Q: The target is a DUF6950 domain-containing protein from Brevundimonas: MHPMLKRAAATQACMDRFAFKPVEPGVRDCRDLGAHNLHHMGRSAKLLNGWKGKTWASALRYIRKQGCTDLPALIDKMGLERIPPAAALPGDLIGLPTESEGFGCSLAVALDNGRALALNPATGLIEPVTPKAFVAAWRV

The starting antibody Fv, numbered sequentially along each chain, is: VH: EVQLVQSGAEVKKPGASVKVSCKASGYTSTLQRDHWVRQAPGQGLEWIGGIIAAFDVAIYRRKFQGRVTMTADTSTSTVYMELSSLRSEDTAVYYCARAKGTHLKYWGQGTLVTVSS VL: DVQVTQSPSSLSASVGDRVTITCRSSQSVLAFFGISGLSWYLHKPGKAPQLLIYEVSNRASGVPDRFSGSGSGTDFTLTISSLQPEDFATYYCMQRLFMRITFGQGTKVEIK

A model of the two together, with the target as the first chain:
Amino acid sequence: MHPMLKRAAATQACMDRFAFKPVEPGVRDCRDLGAHNLHHMGRSAKLLNGWKGKTWASALRYIRKQGCTDLPALIDKMGLERIPPAAALPGDLIGLPTESEGFGCSLAVALDNGRALALNPATGLIEPVTPKAFVAAWRV
Amino acid sequence: EVQLVQSGAEVKKPGASVKVSCKASGYTSTLQRDHWVRQAPGQGLEWIGGIIAAFDVAIYRRKFQGRVTMTADTSTSTVYMELSSLRSEDTAVYYCARAKGTHLKYWGQGTLVTVSS
Amino acid sequence: DVQVTQSPSSLSASVGDRVTITCRSSQSVLAFFGISGLSWYLHKPGKAPQLLIYEVSNRASGVPDRFSGSGSGTDFTLTISSLQPEDFATYYCMQRLFMRITFGQGTKVEIK
Repeated sequence: MHPMLKRAAATQACMDRFAFKPVEPGVRDCRDLGAHNLHHMGRSAKLLNGWKGKTWASALRYIRKQGCTDLPALIDKMGLERIPPAAALPGDLIGLPTESEGFGCSLAVALDNGRALALNPATGLIEPVTPKAFVAAWRV
Repeated sequence: EVQLVQSGAEVKKPGASVKVSCKASGYTSTLQRDHWVRQAPGQGLEWIGGIIAAFDVAIYRRKFQGRVTMTADTSTSTVYMELSSLRSEDTAVYYCARAKGTHLKYWGQGTLVTVSS
Repeated sequence: DVQVTQSPSSLSASVGDRVTITCRSSQSVLAFFGISGLSWYLHKPGKAPQLLIYEVSNRASGVPDRFSGSGSGTDFTLTISSLQPEDFATYYCMQRLFMRITFGQGTKVEIK
């Protein structure tokens, strides 16, 4: 399969499962979004799926137990290469600004045309947004 | 500490538009949520809407949907609220406020908008 | 939209009185990542609103001990244990659910 067709299929799979649905920790969250996308891109999500809790506090404790200061550090530990956010392709991971102290970012999946499938902090839904600020990005 | 300074009082005729600015100074965080709240004479506080510049997203109270636009200029740390098709009941003091956590911690001084024929 | 009902609409009290204001939300208040919560504000004519209580029960910096907040689920209370002359004002509860905000209609506390 052409690499860009694989990326389009992976992002469509994320859209089909997550788009316009409310975020719920431990049920439907940034971990689930990221892991689902990594699976459809043929990458391991083992470190991300290691968190099994149902609260944001337990997610942060898990990150710290992995020797990581925040979520970006955990993604780095998974072996994904940092890229400039402007270089993201559909299916790459994006770290967006977050209200949550200590997490460092909110994890999102790059879509086409500068969009990302992300928790929209205005609505509490996972949906396409057009970010104007970024914390980090990773090649998947 | 954050300080919010708003543009000056406005007098408008019915049917016109008004654009109020709110300039922030001081410490900024990675995610800024800015809101507009008004108080008409004899009335309580009324939320109009808010904006998250980092996501280019604005959310409006349904009552104002279609008449209000909120924008941000991150280079000048300024947010704007434009209210169109003004009516006499839009006469109010308009406040900008910046959220921290679950609450509105920082408030502008208020801008009186008077709509009269 | 979440609806928030505040009671009473007004009250008269004397300096030294204990005052209780209630707030009821049509939807449960949730606080995580700072996305949802209930807060209380004091508002005097000609001044911007002032934060008193955030996340149900936390006093803002500089707010005297006589102010306390309590409650859970949909029912919340602001208590002023001993009214002072500077406390005669209008009080608002506010619920935030993600970006959306709803104010109670206000409680005017007047001198008796």

A: Every structure and binding outcome here is a computer prediction, not a measurement.

Q: Tell me plainly whether H:V57Y helps or harms predicted binding.

A: Neither, really. On the heavy chain (H:), this CDR-H2 valine only grazes the target's N120 and A122. Tyrosine rests against A122 and T123, but H:I59 loses its contact with A122, so gain and loss may cancel. The starting design remains the reference, the best so far.

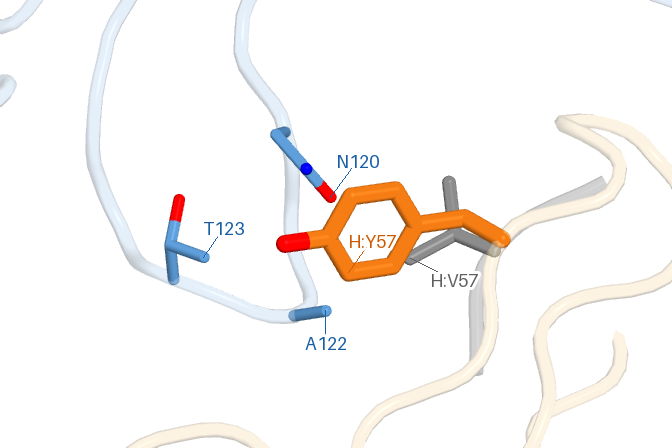
H:V57Y near target N120, A122 and T123, with the old side chain gray, the new one orange and target residues blue. Each close-up shows one of several predicted models, with close polar atoms joined by dashes; the text follows the consensus of the predictions, so the two can differ.

Q: Bringing in the light chain (L:), does H:F55Q + L:F32L weaken or strengthen the modelled grip?

A: It weakens it greatly. In the reference, H:F55 lies against the target's L96, P121 and V129, and L:F32 against its W56. The variant cannot be placed reliably. Losing aromatic cover for these nonpolar residues is a plausible cause, though the two edits cannot be separated.

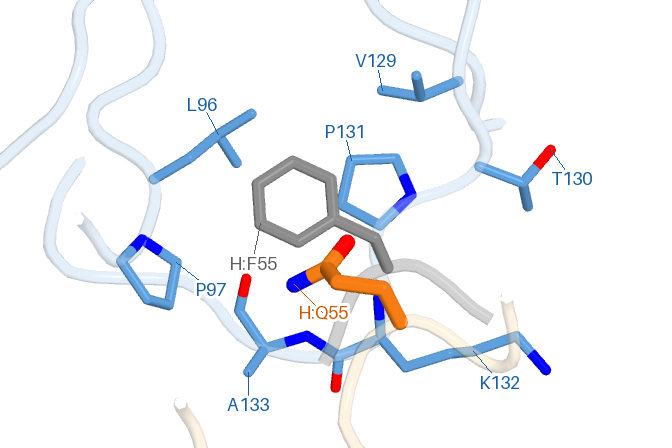
H:F55Q, overlaid on the earlier pose, near target L96, P97 and V129 to A133.

Q: Choose one label for the predicted effect of H:L31K + L:M99G: beneficial, detrimental or neutral.

A: Severely detrimental. H:L31 sits against the target's P97, T98 and E99, while L:M99 touches its A122 and shares a backbone hydrogen bond with it. No dependable pose emerges for the variant. Lysine may fit poorly, or glycine may loosen CDR-L3.

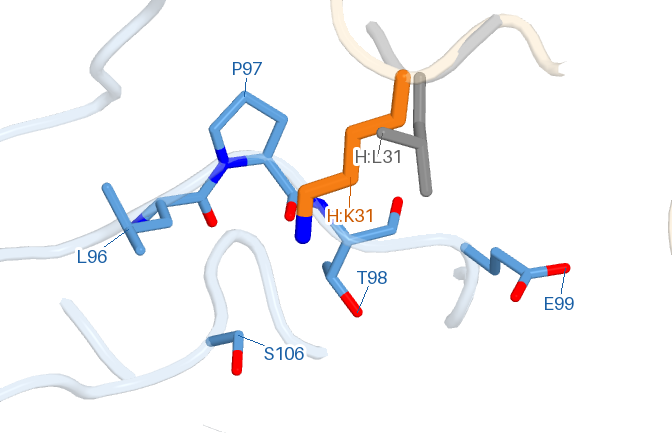
H:L31K, overlaid on the earlier pose, near target P97, T98 and E99.

Q: Is H:G101K + L:M99L predicted to bind better, worse or the same as the reference?

A: Better, and both edits carry forward. In CDR-H3, glycine only brushes the target's E99. Lysine lightly touches both E99 and E101, bringing positive charge to an acidic loop. Leucine keeps methionine's backbone bond and packing with A122. Charge attraction could explain the gain, but neither edit is tested alone.

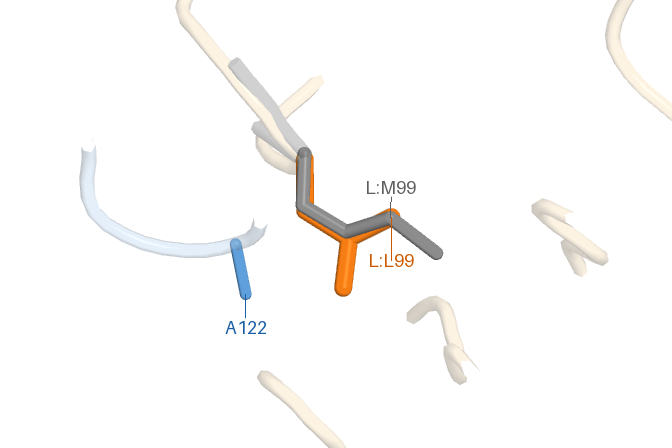
L:M99L beside target A122.

Q: True or false: with H:L31I, the design is no longer expected to bind as well as this new reference.

A: True, it is predicted to bind less well. Isoleucine keeps the CDR-H1 contacts with target P97, T98 and E99 and adds P121, so the contacts do not explain the loss.

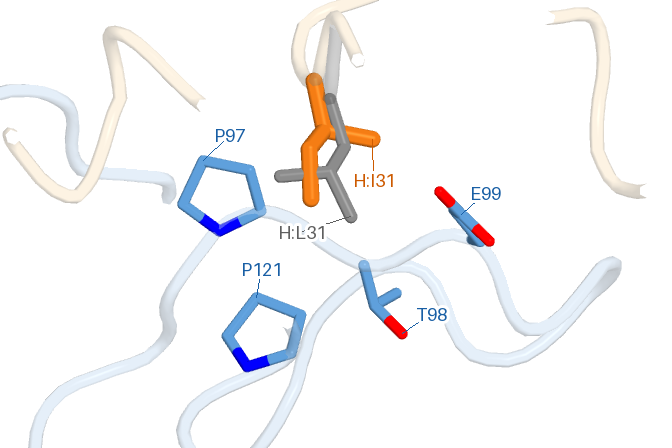
H:L31I beside target P97, T98, E99 and P121.

Q: Does H:R33V + H:A54I help or harm computed binding?

A: It harms it badly. Valine still touches the target's E99 but cannot form arginine's salt bridge. Isoleucine keeps the backbone bond to K132 and adds packing against P97 and A133, while L:F32 gains P25. The lost charge pair may outweigh these additions.

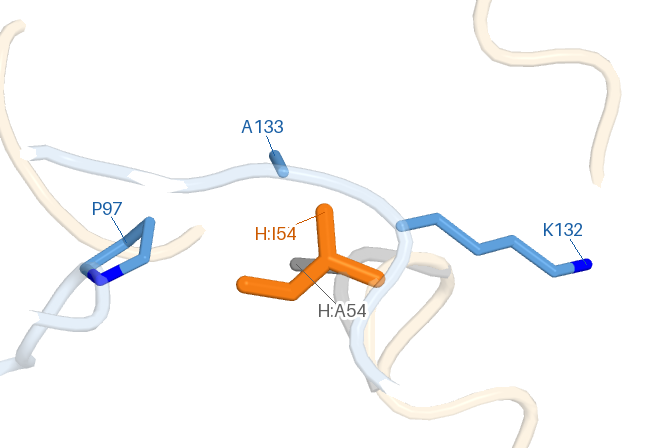
H:A54I beside target P97, K132 and A133.

Q: Does H:R33H + H:I59P weaken or strengthen the predicted grip?

A: It weakens it sharply. Histidine meets the target's E99 without a salt bridge, and proline gives up isoleucine's contact with A122. Proline also restricts the backbone, so either edit could contribute.

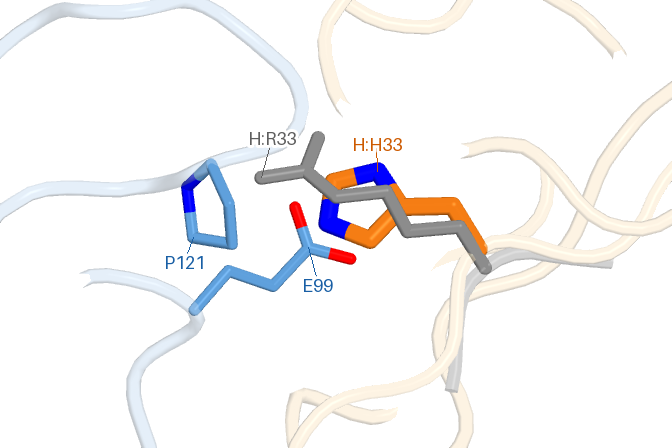
H:R33H near target E99 and P121.

Q: Is H:D56G beneficial, detrimental or neutral in the predictions?

A: Neutral, so the reference stays. Aspartate leans on the target's K132, whereas glycine only skims T130 and K132. That side-chain contact appears dispensable.

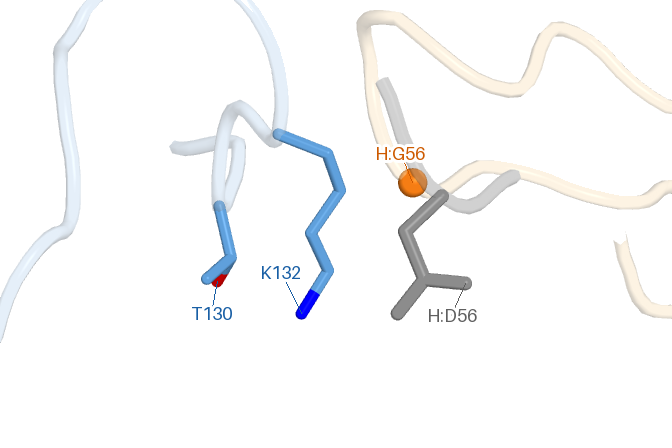
H:D56G near target T130 and K132.

Q: Is H:R33E better, worse or the same for modelled binding?

A: Far worse. The salt bridge to the target's E99 gives way to two negative charges close together. This step isolates the position, and suggests that attraction has turned into repulsion.

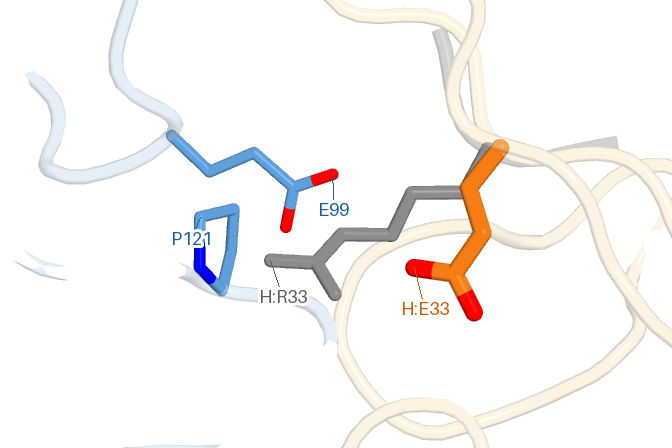
H:R33E near target E99 and P121.

Q: True or false: with H:D56S, predicted binding falls below the reference.

A: True, by a wide margin. Aspartate touches the target's K132, and the serine variant has no trustworthy pose. Since glycine is tolerated here, losing the charge or that contact cannot account for the result.

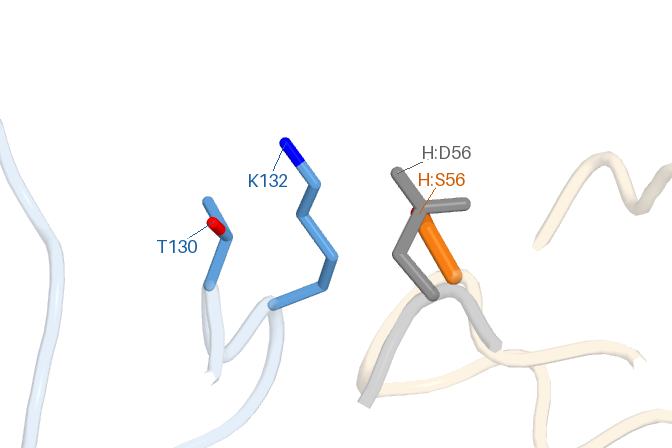
H:D56S, overlaid on the earlier pose, near target T130 and K132.

Q: Does L:L99A help or harm expected binding?

A: It harms it greatly, leaving no reliable pose. Leucine both packs against the target's A122 and bonds to its backbone. Alanine could in principle keep that bond, which suggests the larger side chain helps hold the loop in place.

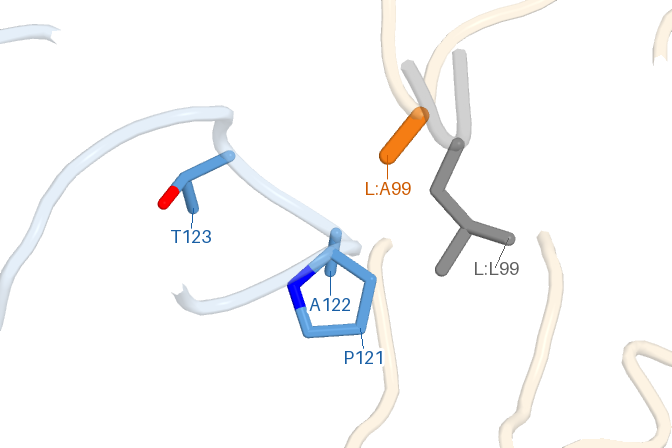
L:L99A, overlaid on the earlier pose, near target P121, A122 and T123.

Q: Does L:L99W weaken or strengthen the computed grip?

A: It weakens it severely, again with no convincing placement. Tryptophan may be too bulky for the space leucine fills beside the target's A122. Together with alanine, it points to a narrow size range.

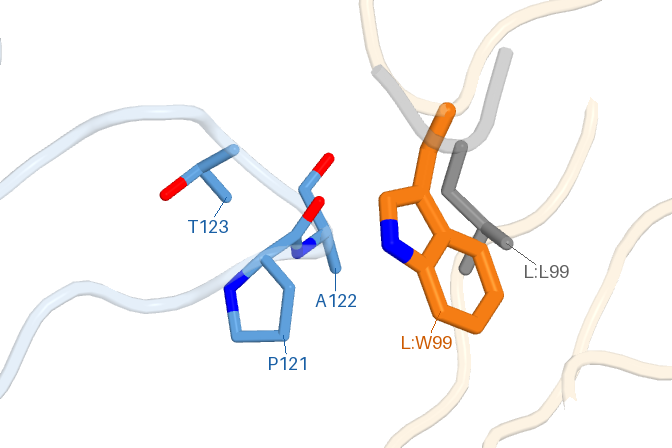
L:L99W, overlaid on the earlier pose, near target P121, A122 and T123.

Q: Label the prediction for H:R33H + L:F33I: beneficial, detrimental or neutral.

A: Detrimental. Histidine touches the target's E99 and hydrogen-bonds to it, but is mostly uncharged and probably a poor substitute for arginine. In CDR-L1, isoleucine loses phenylalanine's steady contact with W56. Either loss could matter.

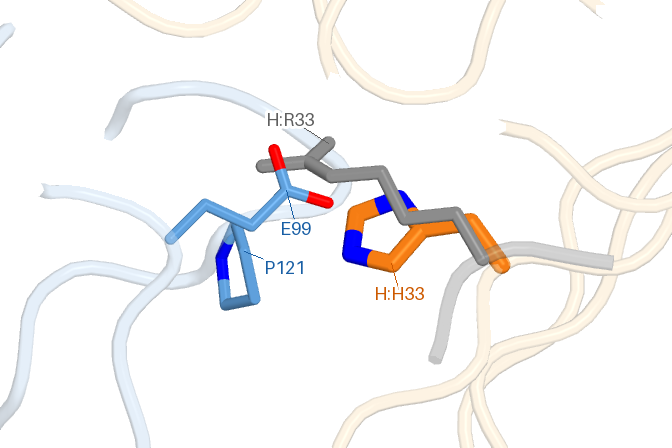
H:R33H beside target E99 and P121.

Q: Is H:L31N predicted to be better, worse or the same?

A: Better, and it becomes the reference. Of leucine's target partners P97, T98 and E99, asparagine keeps only P97. Elsewhere, L:F98 gains V23 and P121 while H:F55 loses V129. A compact polar residue may suit the edge of this acidic loop and let the binder settle differently.

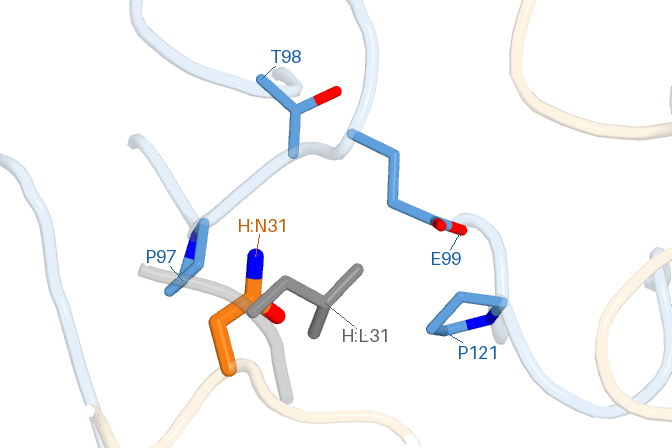
H:L31N near target P97, T98, E99 and P121.

Q: True or false: with H:A54T + L:L99M, modelled binding falls short of the reference.

A: True, far short, and the pose is uncertain. In the reference, H:A54 makes backbone bonds to the target's K132 and A133, and L:L99 to A122. Methionine fits in the starting design, which casts suspicion on the branched threonine, but this step does not isolate it.

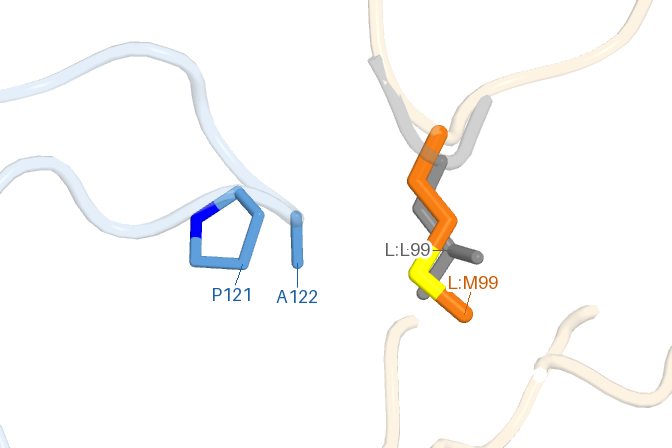
L:L99M, overlaid on the earlier pose, near target P121 and A122.

Q: Does H:D56E + L:F33I help or harm predicted binding?

A: It harms it greatly. Yet glutamate adds a salt bridge to the existing contact with target K132, isoleucine still meets W56, H:F55 regains V129 and L:F32 gains V23. These contacts do not explain the drop.

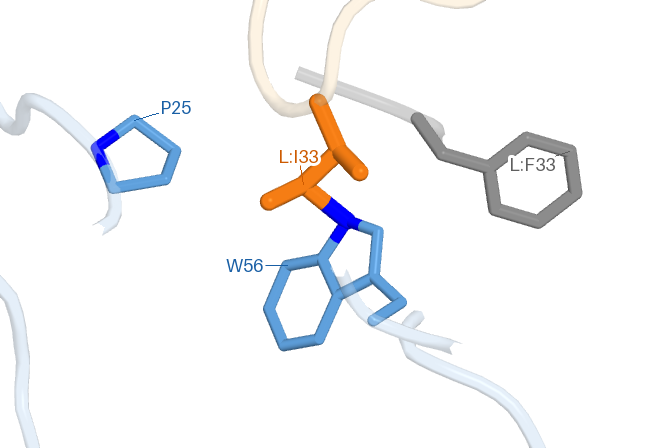
L:F33I near target P25 and W56, with the old binder overlaid on the new pose.

Q: Does L:L97H weaken or strengthen the modelled grip?

A: Neither, it is essentially unchanged, and the reference stays. Neither side chain at this CDR-L3 position holds a lasting contact with the target, which probably explains why.

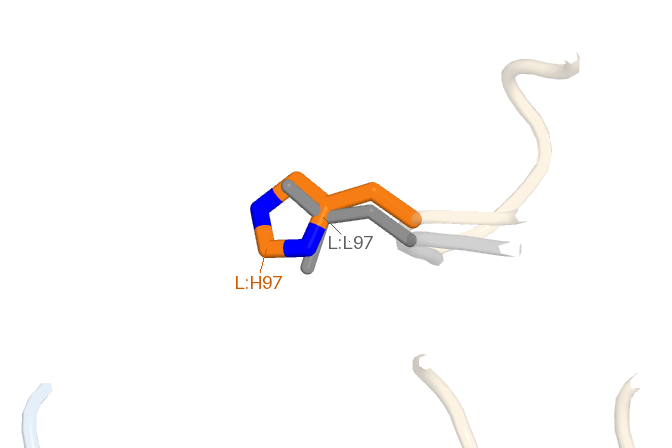
L:L97H, with no target residue close enough to be drawn.

Q: Which design ranks best overall?

A: The one carrying H:L31N + H:G101K + L:M99L: VH: EVQLVQSGAEVKKPGASVKVSCKASGYTSTNQRDHWVRQAPGQGLEWIGGIIAAFDVAIYRRKFQGRVTMTADTSTSTVYMELSSLRSEDTAVYYCARAKKTHLKYWGQGTLVTVSS VL: DVQVTQSPSSLSASVGDRVTITCRSSQSVLAFFGISGLSWYLHKPGKAPQLLIYEVSNRASGVPDRFSGSGSGTDFTLTISSLQPEDFATYYCMQRLFLRITFGQGTKVEIK

It is predicted to bind far better than the start, with moderate confidence in its interface.

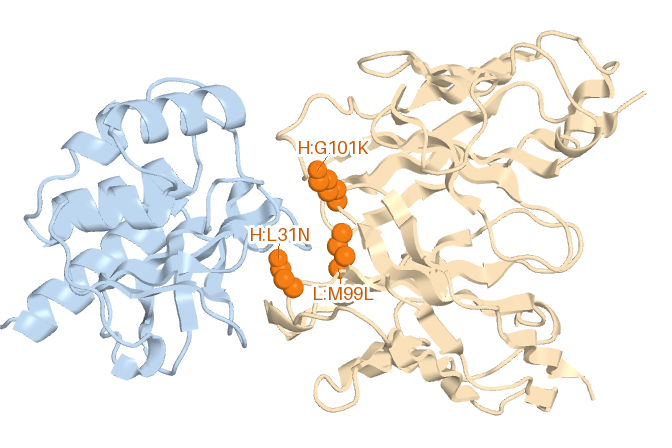
The whole final complex, with the target pale blue, the binder pale orange and side chains that differ from the start as orange spheres.

Q: What does this target want from a binder?

A: The predictions favor positive charge facing its acidic loop. In the best design, H:R33 and L:R96 form salt bridges with target E99, and H:K101 forms one with E101. Nearby, at H:31, asparagine is preferred to leucine or isoleucine.

They also favor nonpolar cover for the target's P121 to G124, supplied by H:I52, H:V57, H:I59, L:F98 and a medium-sized side chain such as leucine at L:99. Aromatic rings meet other nonpolar patches: H:F55 on L96, P97 and P121, L:F32 on P25 and L:F33 on W56, though these three are only edited alongside other positions. Backbone bonds join H:A54 to K132 and A133, and L:L99 to A122.

The predictions disfavor replacing H:R33, most clearly with an acid, as well as alanine or tryptophan at L:99 and serine at H:56. Larger residues at H:54 are suspect, and extra contacts alone do not promise better predicted binding.